The target was the UPF0235 protein CMO62_04275 from Verrucomicrobiota.

Target sequence: MPKYVQETDQGVILAIRVQPRASRNEIIADLGDEQLKVRIAAPPTDSAANKALTKFIAKSLDVPPRSVSLIRGDKNRSKVLLIANTDAASVLAKIHK

Starting nanobody (VHH), numbered sequentially along the chain: QVQLVESGGGMVQPGGSLRLSCAASGFPFGDYAASWVRRAPGKGPEWVSTIVQDGSDTSYADSVKGRFTISRDNAKNTLYLQMNSLKPEDTALYYCATLNVEGGIVDEHWGQGTQVTVSS

Folding the sequences together gives this model.
Amino acid sequence: MPKYVQETDQGVILAIRVQPRASRNEIIADLGDEQLKVRIAAPPTDSAANKALTKFIAKSLDVPPRSVSLIRGDKNRSKVLLIANTDAASVLAKIHK
Amino acid sequence: QVQLVESGGGMVQPGGSLRLSCAASGFPFGDYAASWVRRAPGKGPEWVSTIVQDGSDTSYADSVKGRFTISRDNAKNTLYLQMNSLKPEDTALYYCATLNVEGGIVDEHWGQGTQVTVSS
């Protein structure tokens, strides 16, 4: 299991490196273990990038948008999400589809 | 010593209200995201709601959205759940939980739970 996915009793932790101002939203299948690289088609403001990221991740994982919380990296391209009511296997399956 | 102590549970009629509290001690509560998780009789744990560290963002399970409100007071190291329009299916043991991730290391804490019973 890659380090960027961690299962907890409260949900799944997903560690992400955001690339803003992309032409489209895209999860980059990552060869590294530490962070999942995600391209976001949003302006370079922290707020717009955060909203676009959480919405895109929720859609990509087929989870309700409100089950996705940004718990670290509000003003940082290295972000940590908590995704409630799911498990690591389900998250990984959706990331690698 | 880390502690999370829930209170405010009890018996209430359908349509009633309760407010749960969770008192945190022994760790820097304001650095942790906090959640309510419930366990109904004969069921596994069900996530109810999460609030981020500074309280600026909240999330809810579909089954409680619009009826429950999570809040926190970091000055008092306390997490709250306001439960309105209670239904029999809300009957459960309600747990307070906290989570922080720092340097890739996950740190979780759990309370012992407070019982909520909704019946006519």

All structures were predicted, and the binding outcomes were computed from their interfaces rather than measured.

The first mutant placed Thr50→Asn/Ser59→Leu/Glu108→Arg in the starting nanobody, the initial parent. In CDR2, Thr50 had grazed target Ser69 and Leu82, while Ser59 had rested against target Arg66 and hydrogen-bonded to its backbone. In CDR3, Glu108 had packed against target Thr8 and Asp9 and hydrogen-bonded to Gln10 and the Asp9 backbone. With these replacements, the nanobody was predicted to bind much less strongly. No reliable complex was obtained. Arginine might have complemented the acidic Asp9, but any such benefit did not rescue the combination.

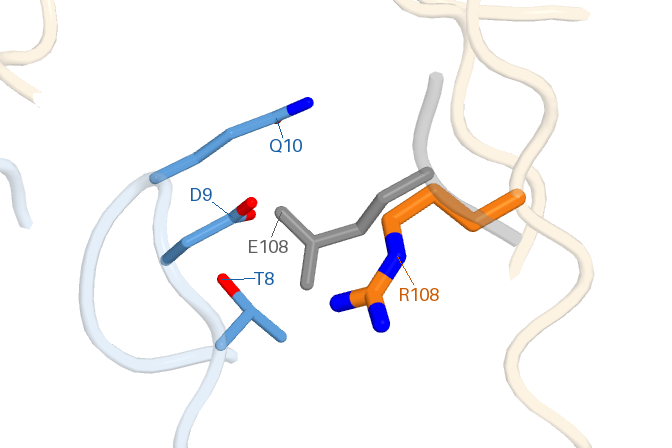
Binder Glu108→Arg is shown with the old side chain in gray, the new one in orange and target Thr8, Asp9 and Gln10 in blue. In every panel, a dashed line is a polar contact in that particular model; the discussion ignores those that don't recur across predictions.

Ser35→Asp/Thr50→Trp/Glu108→Thr altered two of the same binder positions along with CDR1 Ser35, which had lightly touched target Gln10. Modelled with the target, this mutant appeared to be a much weaker binder. Its placement was uncertain. Added charge at position 35, crowding at 50 and shorter reach at 108 were all possible causes.

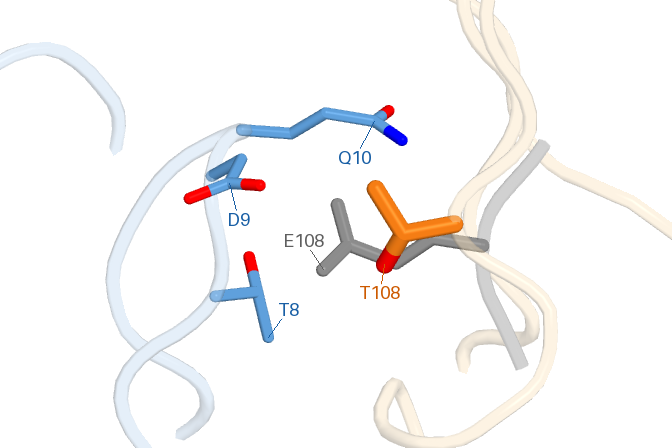
Glu108→Thr is overlaid on the parent's pose beside target Thr8, Asp9 and Gln10.

Ser59→Tyr changed only the CDR2 serine that had contacted target Arg66. In the parent, this replacement seemed favorable to predicted binding, and the mutant became the new parent. Tyr59 lay against target Val68 and Ser69 and hydrogen-bonded to the Leu70 backbone. The ring probably covered more of this strand while carrying its hydroxyl to a new partner, enough to offset a new approach between two acidic residues, binder Asp57 and target Asp74.

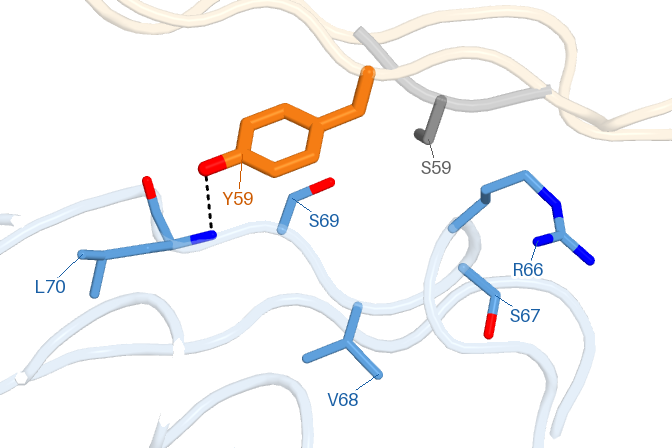
Ser59→Tyr is shown with target residues Arg66 to Leu70.

Gly30→Glu/Tyr59→Ser/Glu108→Gln involved all three CDRs. Gly30 in CDR1 had made no steady contact, Tyr59 had covered target Val68 and Ser69, and Glu108 had bonded to target Asp9 and Gln10. So altered, the nanobody was expected to bind less strongly. Glu30 found no partner, Ser59 made only a hydrogen bond to target Ser69, and Gln108 kept the bond to Gln10 but lost that to the Asp9 backbone. The lost contacts apparently mattered more than relief of the like-charge pairings with target Asp9 and Asp74.

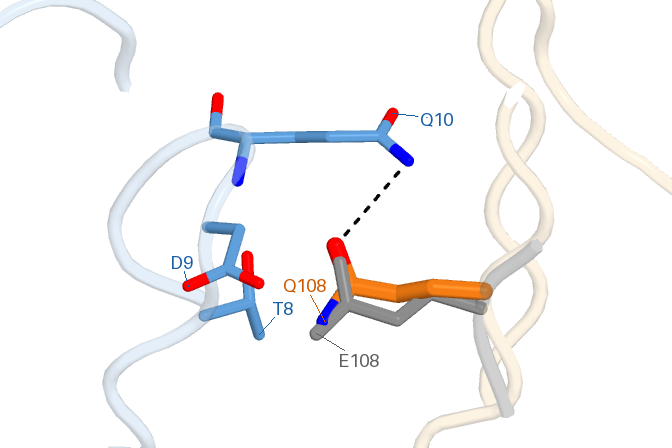
Glu108→Gln is shown beside target Thr8, Asp9 and Gln10.

In Asp57→Lys/Val106→Gln/His109→Gln, the CDR2 aspartate had been near target Asp74, the CDR3 valine had packed against target Gln6 and Thr8, and the CDR3 histidine had brushed target Gln10. The modelled mutant was seemingly a far weaker binder. It had no dependable pose, so a salt bridge from Lys57 to Asp74 could not be assessed. Loss of the compact, nonpolar valine may have contributed.

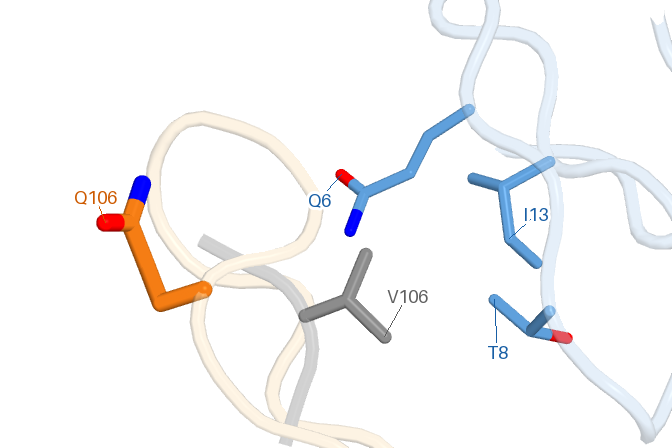
Val106→Gln is shown with target Gln6, Thr8 and Ile13.

Tyr59→Ser/Asn100→Gly/Glu102→Val removed the tyrosine lying on target Val68 and Ser69 and two CDR3 side chains near target Arg72, which Asn100 had hydrogen-bonded and Glu102 had only skimmed. The set appeared unfavorable to computed binding. Ser59 bonded to Ser69, Gly100 made no steady contact and Val102 remained marginal. Binder Gln53 gained packing on target Ile71, but binder Val101 lost target Ile13 and binder Gly104 lost its backbone bond to target Gln6. The added glycine may have loosened CDR3, compounding the loss of the ring.

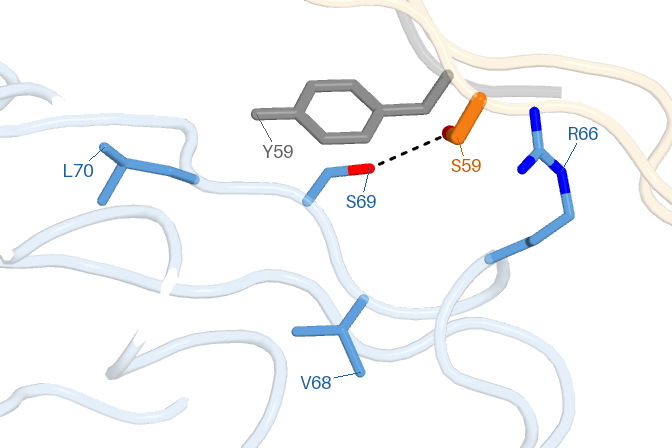
Tyr59→Ser is shown with target Arg66, Val68, Ser69 and Leu70.

Ser35→Asn enlarged the CDR1 residue that had just reached target Gln10. With this replacement, the nanobody was predicted to bind less strongly. Asn35 gained a hydrogen bond to Gln10, and binder Asp57 no longer lay close to target Asp74. Both changes looked helpful, so the contacts did not explain the result.

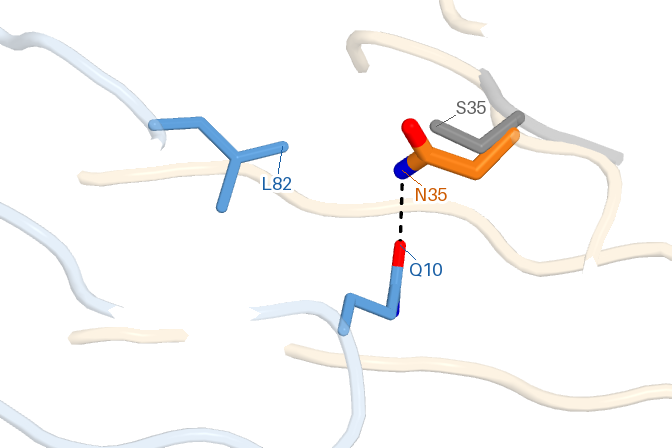
Ser35→Asn is shown with target Gln10 and Leu82.

Ser35→Arg/Leu99→Lys/Val106→Ile changed the same serine and two nonpolar CDR3 residues. Leu99 had nestled against target Thr8, Gln10 and Ile13, and Val106 against target Gln6 and Thr8. In the model, this mutant seemed a much weaker binder. No trustworthy arrangement emerged. Placing a charged lysine against Ile13 was a plausible cost, although it was not separated from the other replacements.

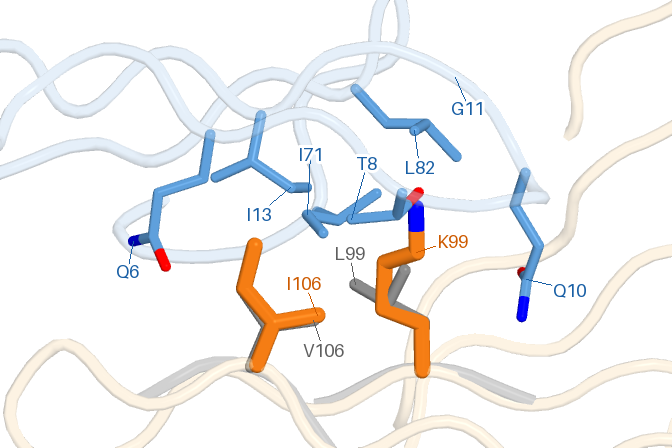
Leu99→Lys/Val106→Ile is overlaid on the parent's pose, with target residues including Gln6, Thr8, Gln10 and Ile13.

Tyr59→Phe/Ala97→Ser/Leu99→His affected the tyrosine bonded to the target Leu70 backbone, a CDR3 alanine resting on target Gln10, and the leucine beside target Ile13. Together, the replacements seemed highly unfavorable to predicted binding. The complex could not be modelled with confidence. Phenylalanine lacked the tyrosine hydroxyl, and the other two replacements made packing residues more polar; either effect could have mattered.

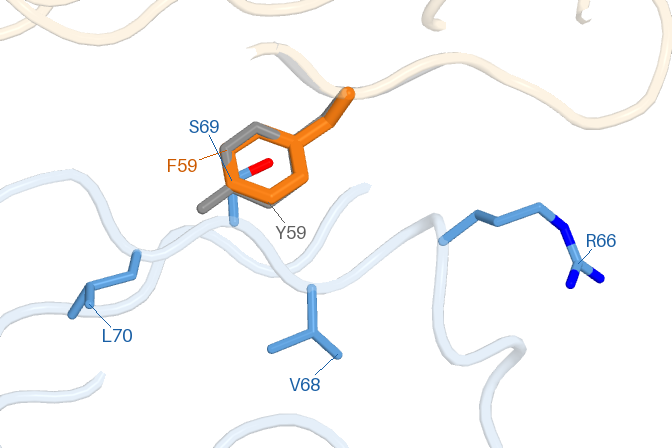
Tyr59→Phe is overlaid on the parent's pose beside target Arg66, Val68, Ser69 and Leu70.

His109→Ser shortened a CDR3 residue in only glancing contact with target Gln10. Changed in this way, the nanobody was expected to bind less strongly. Ser109 remained equally peripheral, while binder Leu99 exchanged its packing on target Gln10 for Leu82. An indirect effect on loop shape was possible, but the contacts gave no clear cause.

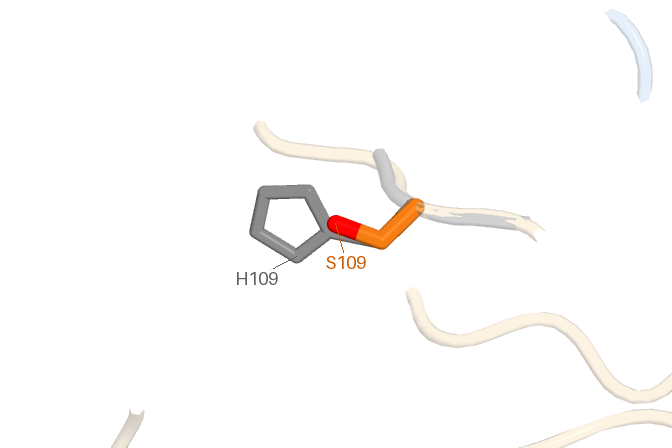
His109→Ser is shown with no target residue near enough to be drawn.

Glu108→His replaced only the CDR3 glutamate that had hydrogen-bonded to target Gln10 and the Asp9 backbone. Modelled in complex, the mutant appeared to bind far more weakly. It adopted no reliable pose. The reach and hydrogen-bond acceptors of glutamate probably suited this target loop despite the nearby negative charge, consistent with the milder loss in the mutant carrying the similarly shaped glutamine.

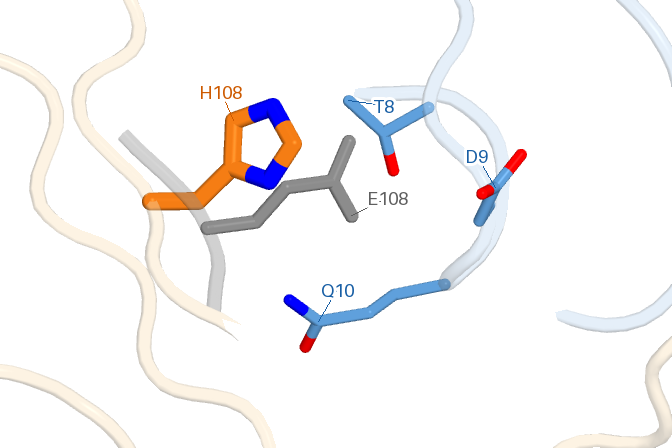
Glu108→His is shown beside target Thr8, Asp9 and Gln10.

Ala33→Thr/Ala97→Glu/Leu99→Gln exchanged three nonpolar binder residues. Ala33 in CDR1 had touched target Ile71, Ala97 had touched target Gln10, and Leu99 had lain against target Thr8, Gln10 and Ile13. In the parent, the set was computed to be strongly unfavorable to binding. New contacts could not be assigned, but larger or more polar side chains may have fitted these close-packed sites poorly.

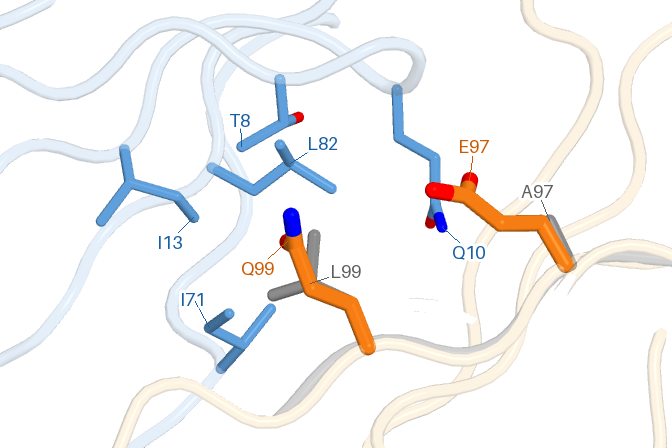
Ala97→Glu/Leu99→Gln is overlaid on the parent's pose with target Thr8, Gln10, Ile13, Ile71 and Leu82.

Leu99→Gln was then made alone, at the same contact with target Thr8, Gln10 and Ile13. With this single replacement, the nanobody was predicted to bind much less strongly. Again no convincing complex formed. Because glutamine is close to leucine in size, the likely problem was a polar amide facing the hydrophobic surface around Ile13.

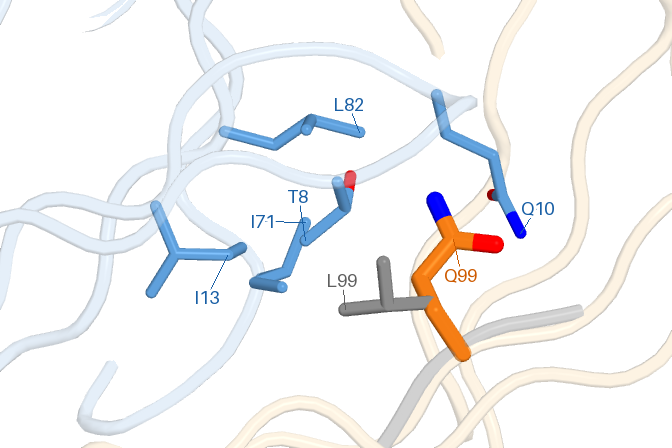
Leu99→Gln is overlaid on the parent's pose with target Thr8, Gln10, Ile13, Ile71 and Leu82.

In Gly30→Glu/Glu102→Val/Gly104→His, Gly30 had lacked a steady partner, Glu102 had skimmed target Arg72, and Gly104 in CDR3 had bonded through its backbone to target Gln6. The modelled mutant was seemingly a stronger binder and became the parent. His104 kept the backbone bond, packed against target Lys3 and Glu34, and hydrogen-bonded to Glu34 and the Lys3 backbone, although binder Val106 lost its packing on Gln6. Glu30 and Val102 added no contacts. The wider footprint of the histidine was thus the likeliest explanation, though it was not tested alone.

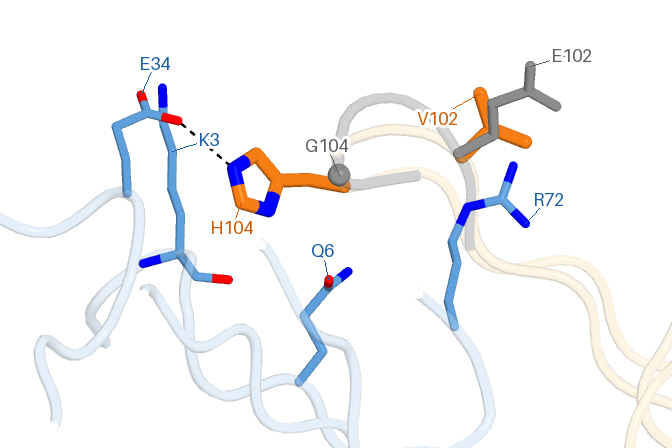
Glu102→Val/Gly104→His is shown with target Lys3, Gln6, Glu34 and Arg72.

Thr98→Gln/Leu99→Met/His104→Gln lay wholly within CDR3. The Thr98 backbone had bonded to target Gln10, Leu99 had packed against target Gln10, Ile13 and Leu82, and His104 had engaged target Lys3, Gln6 and Glu34. These replacements appeared very unfavorable to predicted binding. The binding mode was unresolved. Losing the histidine ring or exchanging branched leucine for flexible methionine may have been costly, and an effect at position 98 could not be excluded.

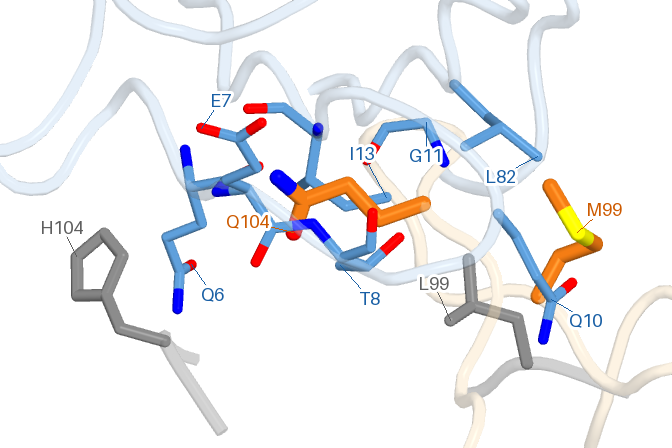
Leu99→Met/His104→Gln is overlaid on the parent's pose, with target residues including Gln6, Gln10, Ile13 and Leu82.

Leu99→Ile substituted an isomer for the leucine touching target Gln10, Ile13 and Leu82. The resulting nanobody was expected to bind about as strongly, and the parent was retained. Ile99 packed against target Thr8 and Ile13, suggesting that either branched aliphatic side chain could serve at this site.

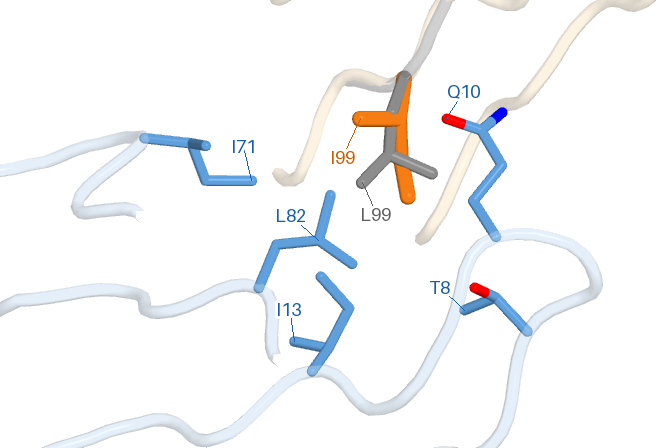
Leu99→Ile is shown with target Thr8, Gln10, Ile13, Ile71 and Leu82.

Gln53→Pro/Tyr59→Ser/Leu99→Ile combined that replacement with two in CDR2, where Gln53 and Tyr59 had hydrogen-bonded to the target backbone at Ile71 and Leu70, respectively. Modelled with the target, this mutant seemed a stronger binder, and it became the parent. Pro53 packed against Ile71, Ser59 regained its contacts with target Arg66, and Ile99 met target Thr8, Gln10 and Ile13. Binder framework residue Trp47 traded target Arg66 for Asn85, and binder Asp57 was no longer near target Asp74. Since isoleucine alone had been neutral and tyrosine had earlier outperformed serine, the rigid, nonpolar proline was a plausible contributor, but the gain could be assigned only to the combination.

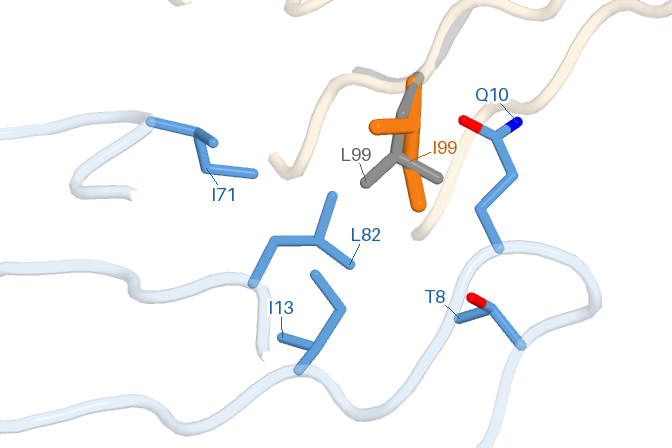
The Leu99→Ile replacement of this mutant is shown with target Thr8, Gln10, Ile13, Ile71 and Leu82.

In Phe29→Leu/Ile99→Leu/Glu108→Arg, CDR1 Phe29 had made no steady contact, Ile99 had packed against target Thr8, Gln10 and Ile13, and Glu108 had touched target Thr8 and hydrogen-bonded to Asp9 and Gln10. Placed in the parent, the set seemed highly unfavorable to computed binding. Leu29 found no partner and Leu99 preserved the packing, but Arg108 kept only the Thr8 contact. Binder Ser35 and Val106 gained contacts with target Gln10 and Ile13, respectively, while binder Ser59 and Lys65 lost their packing on target Arg66. The missing glutamate hydrogen bonds were the most likely cause, in line with the other mutants at position 108.

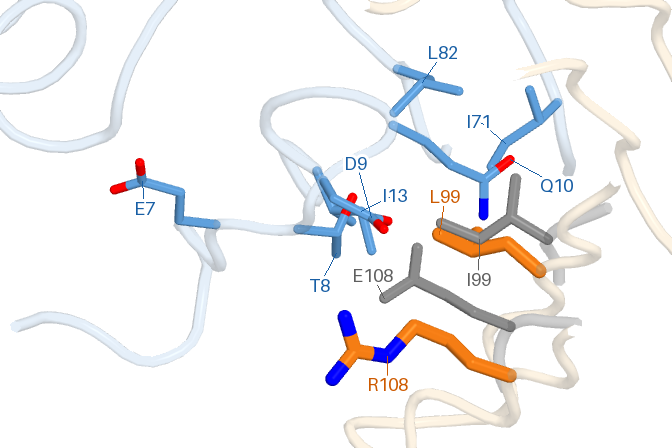
Ile99→Leu/Glu108→Arg is shown with target residues including Thr8, Asp9, Gln10 and Ile13.

The best design overall carried Gly30→Glu/Gln53→Pro/Leu99→Ile/Glu102→Val/Gly104→His. Its interface was modelled with confidence, and it was predicted to bind far better than the starting nanobody.

Final sequence: QVQLVESGGGMVQPGGSLRLSCAASGFPFEDYAASWVRRAPGKGPEWVSTIVPDGSDTSYADSVKGRFTISRDNAKNTLYLQMNSLKPEDTALYYCATINVVGHIVDEHWGQGTQVTVSS

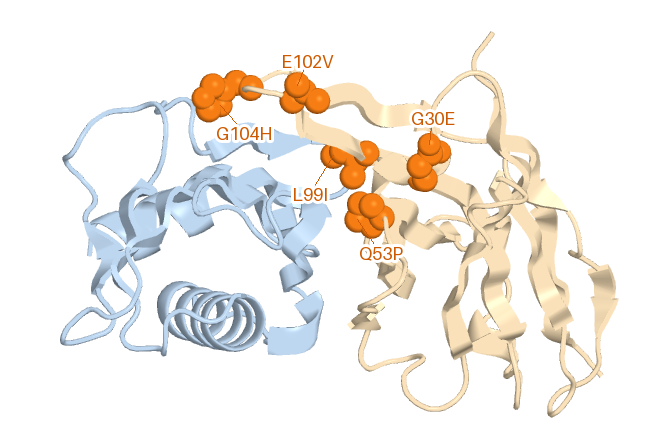
The final complex is shown with the target in pale blue, the binder in pale orange and the side chains that differ from the start as orange spheres.

Overall, the predictions favored an interface carried mainly by CDR3. They preferred leucine or isoleucine at binder position 99, against target Ile13, and glutamate at 108, hydrogen-bonded to target Asp9 and Gln10. Histidine at 104, reaching target Lys3 and Glu34, and proline at 53, against target Ile71, each belonged to a favored combination. At binder position 59, tyrosine helped on its own, although the best design carried serine. Supporting packing came from binder Ala33, Trp47, Ala97, Val101, Val106 and Trp110.

The predictions disfavored every mutant with a polar or charged residue at binder position 99, a larger residue at 35, or a replacement of Glu108 or His109, although only one replacement at each was isolated. Removing an apparent charge repulsion or adding a hydrogen bond did not reliably improve predicted binding; every gain preserved both the branched hydrophobic residue at 99 and the glutamate at 108.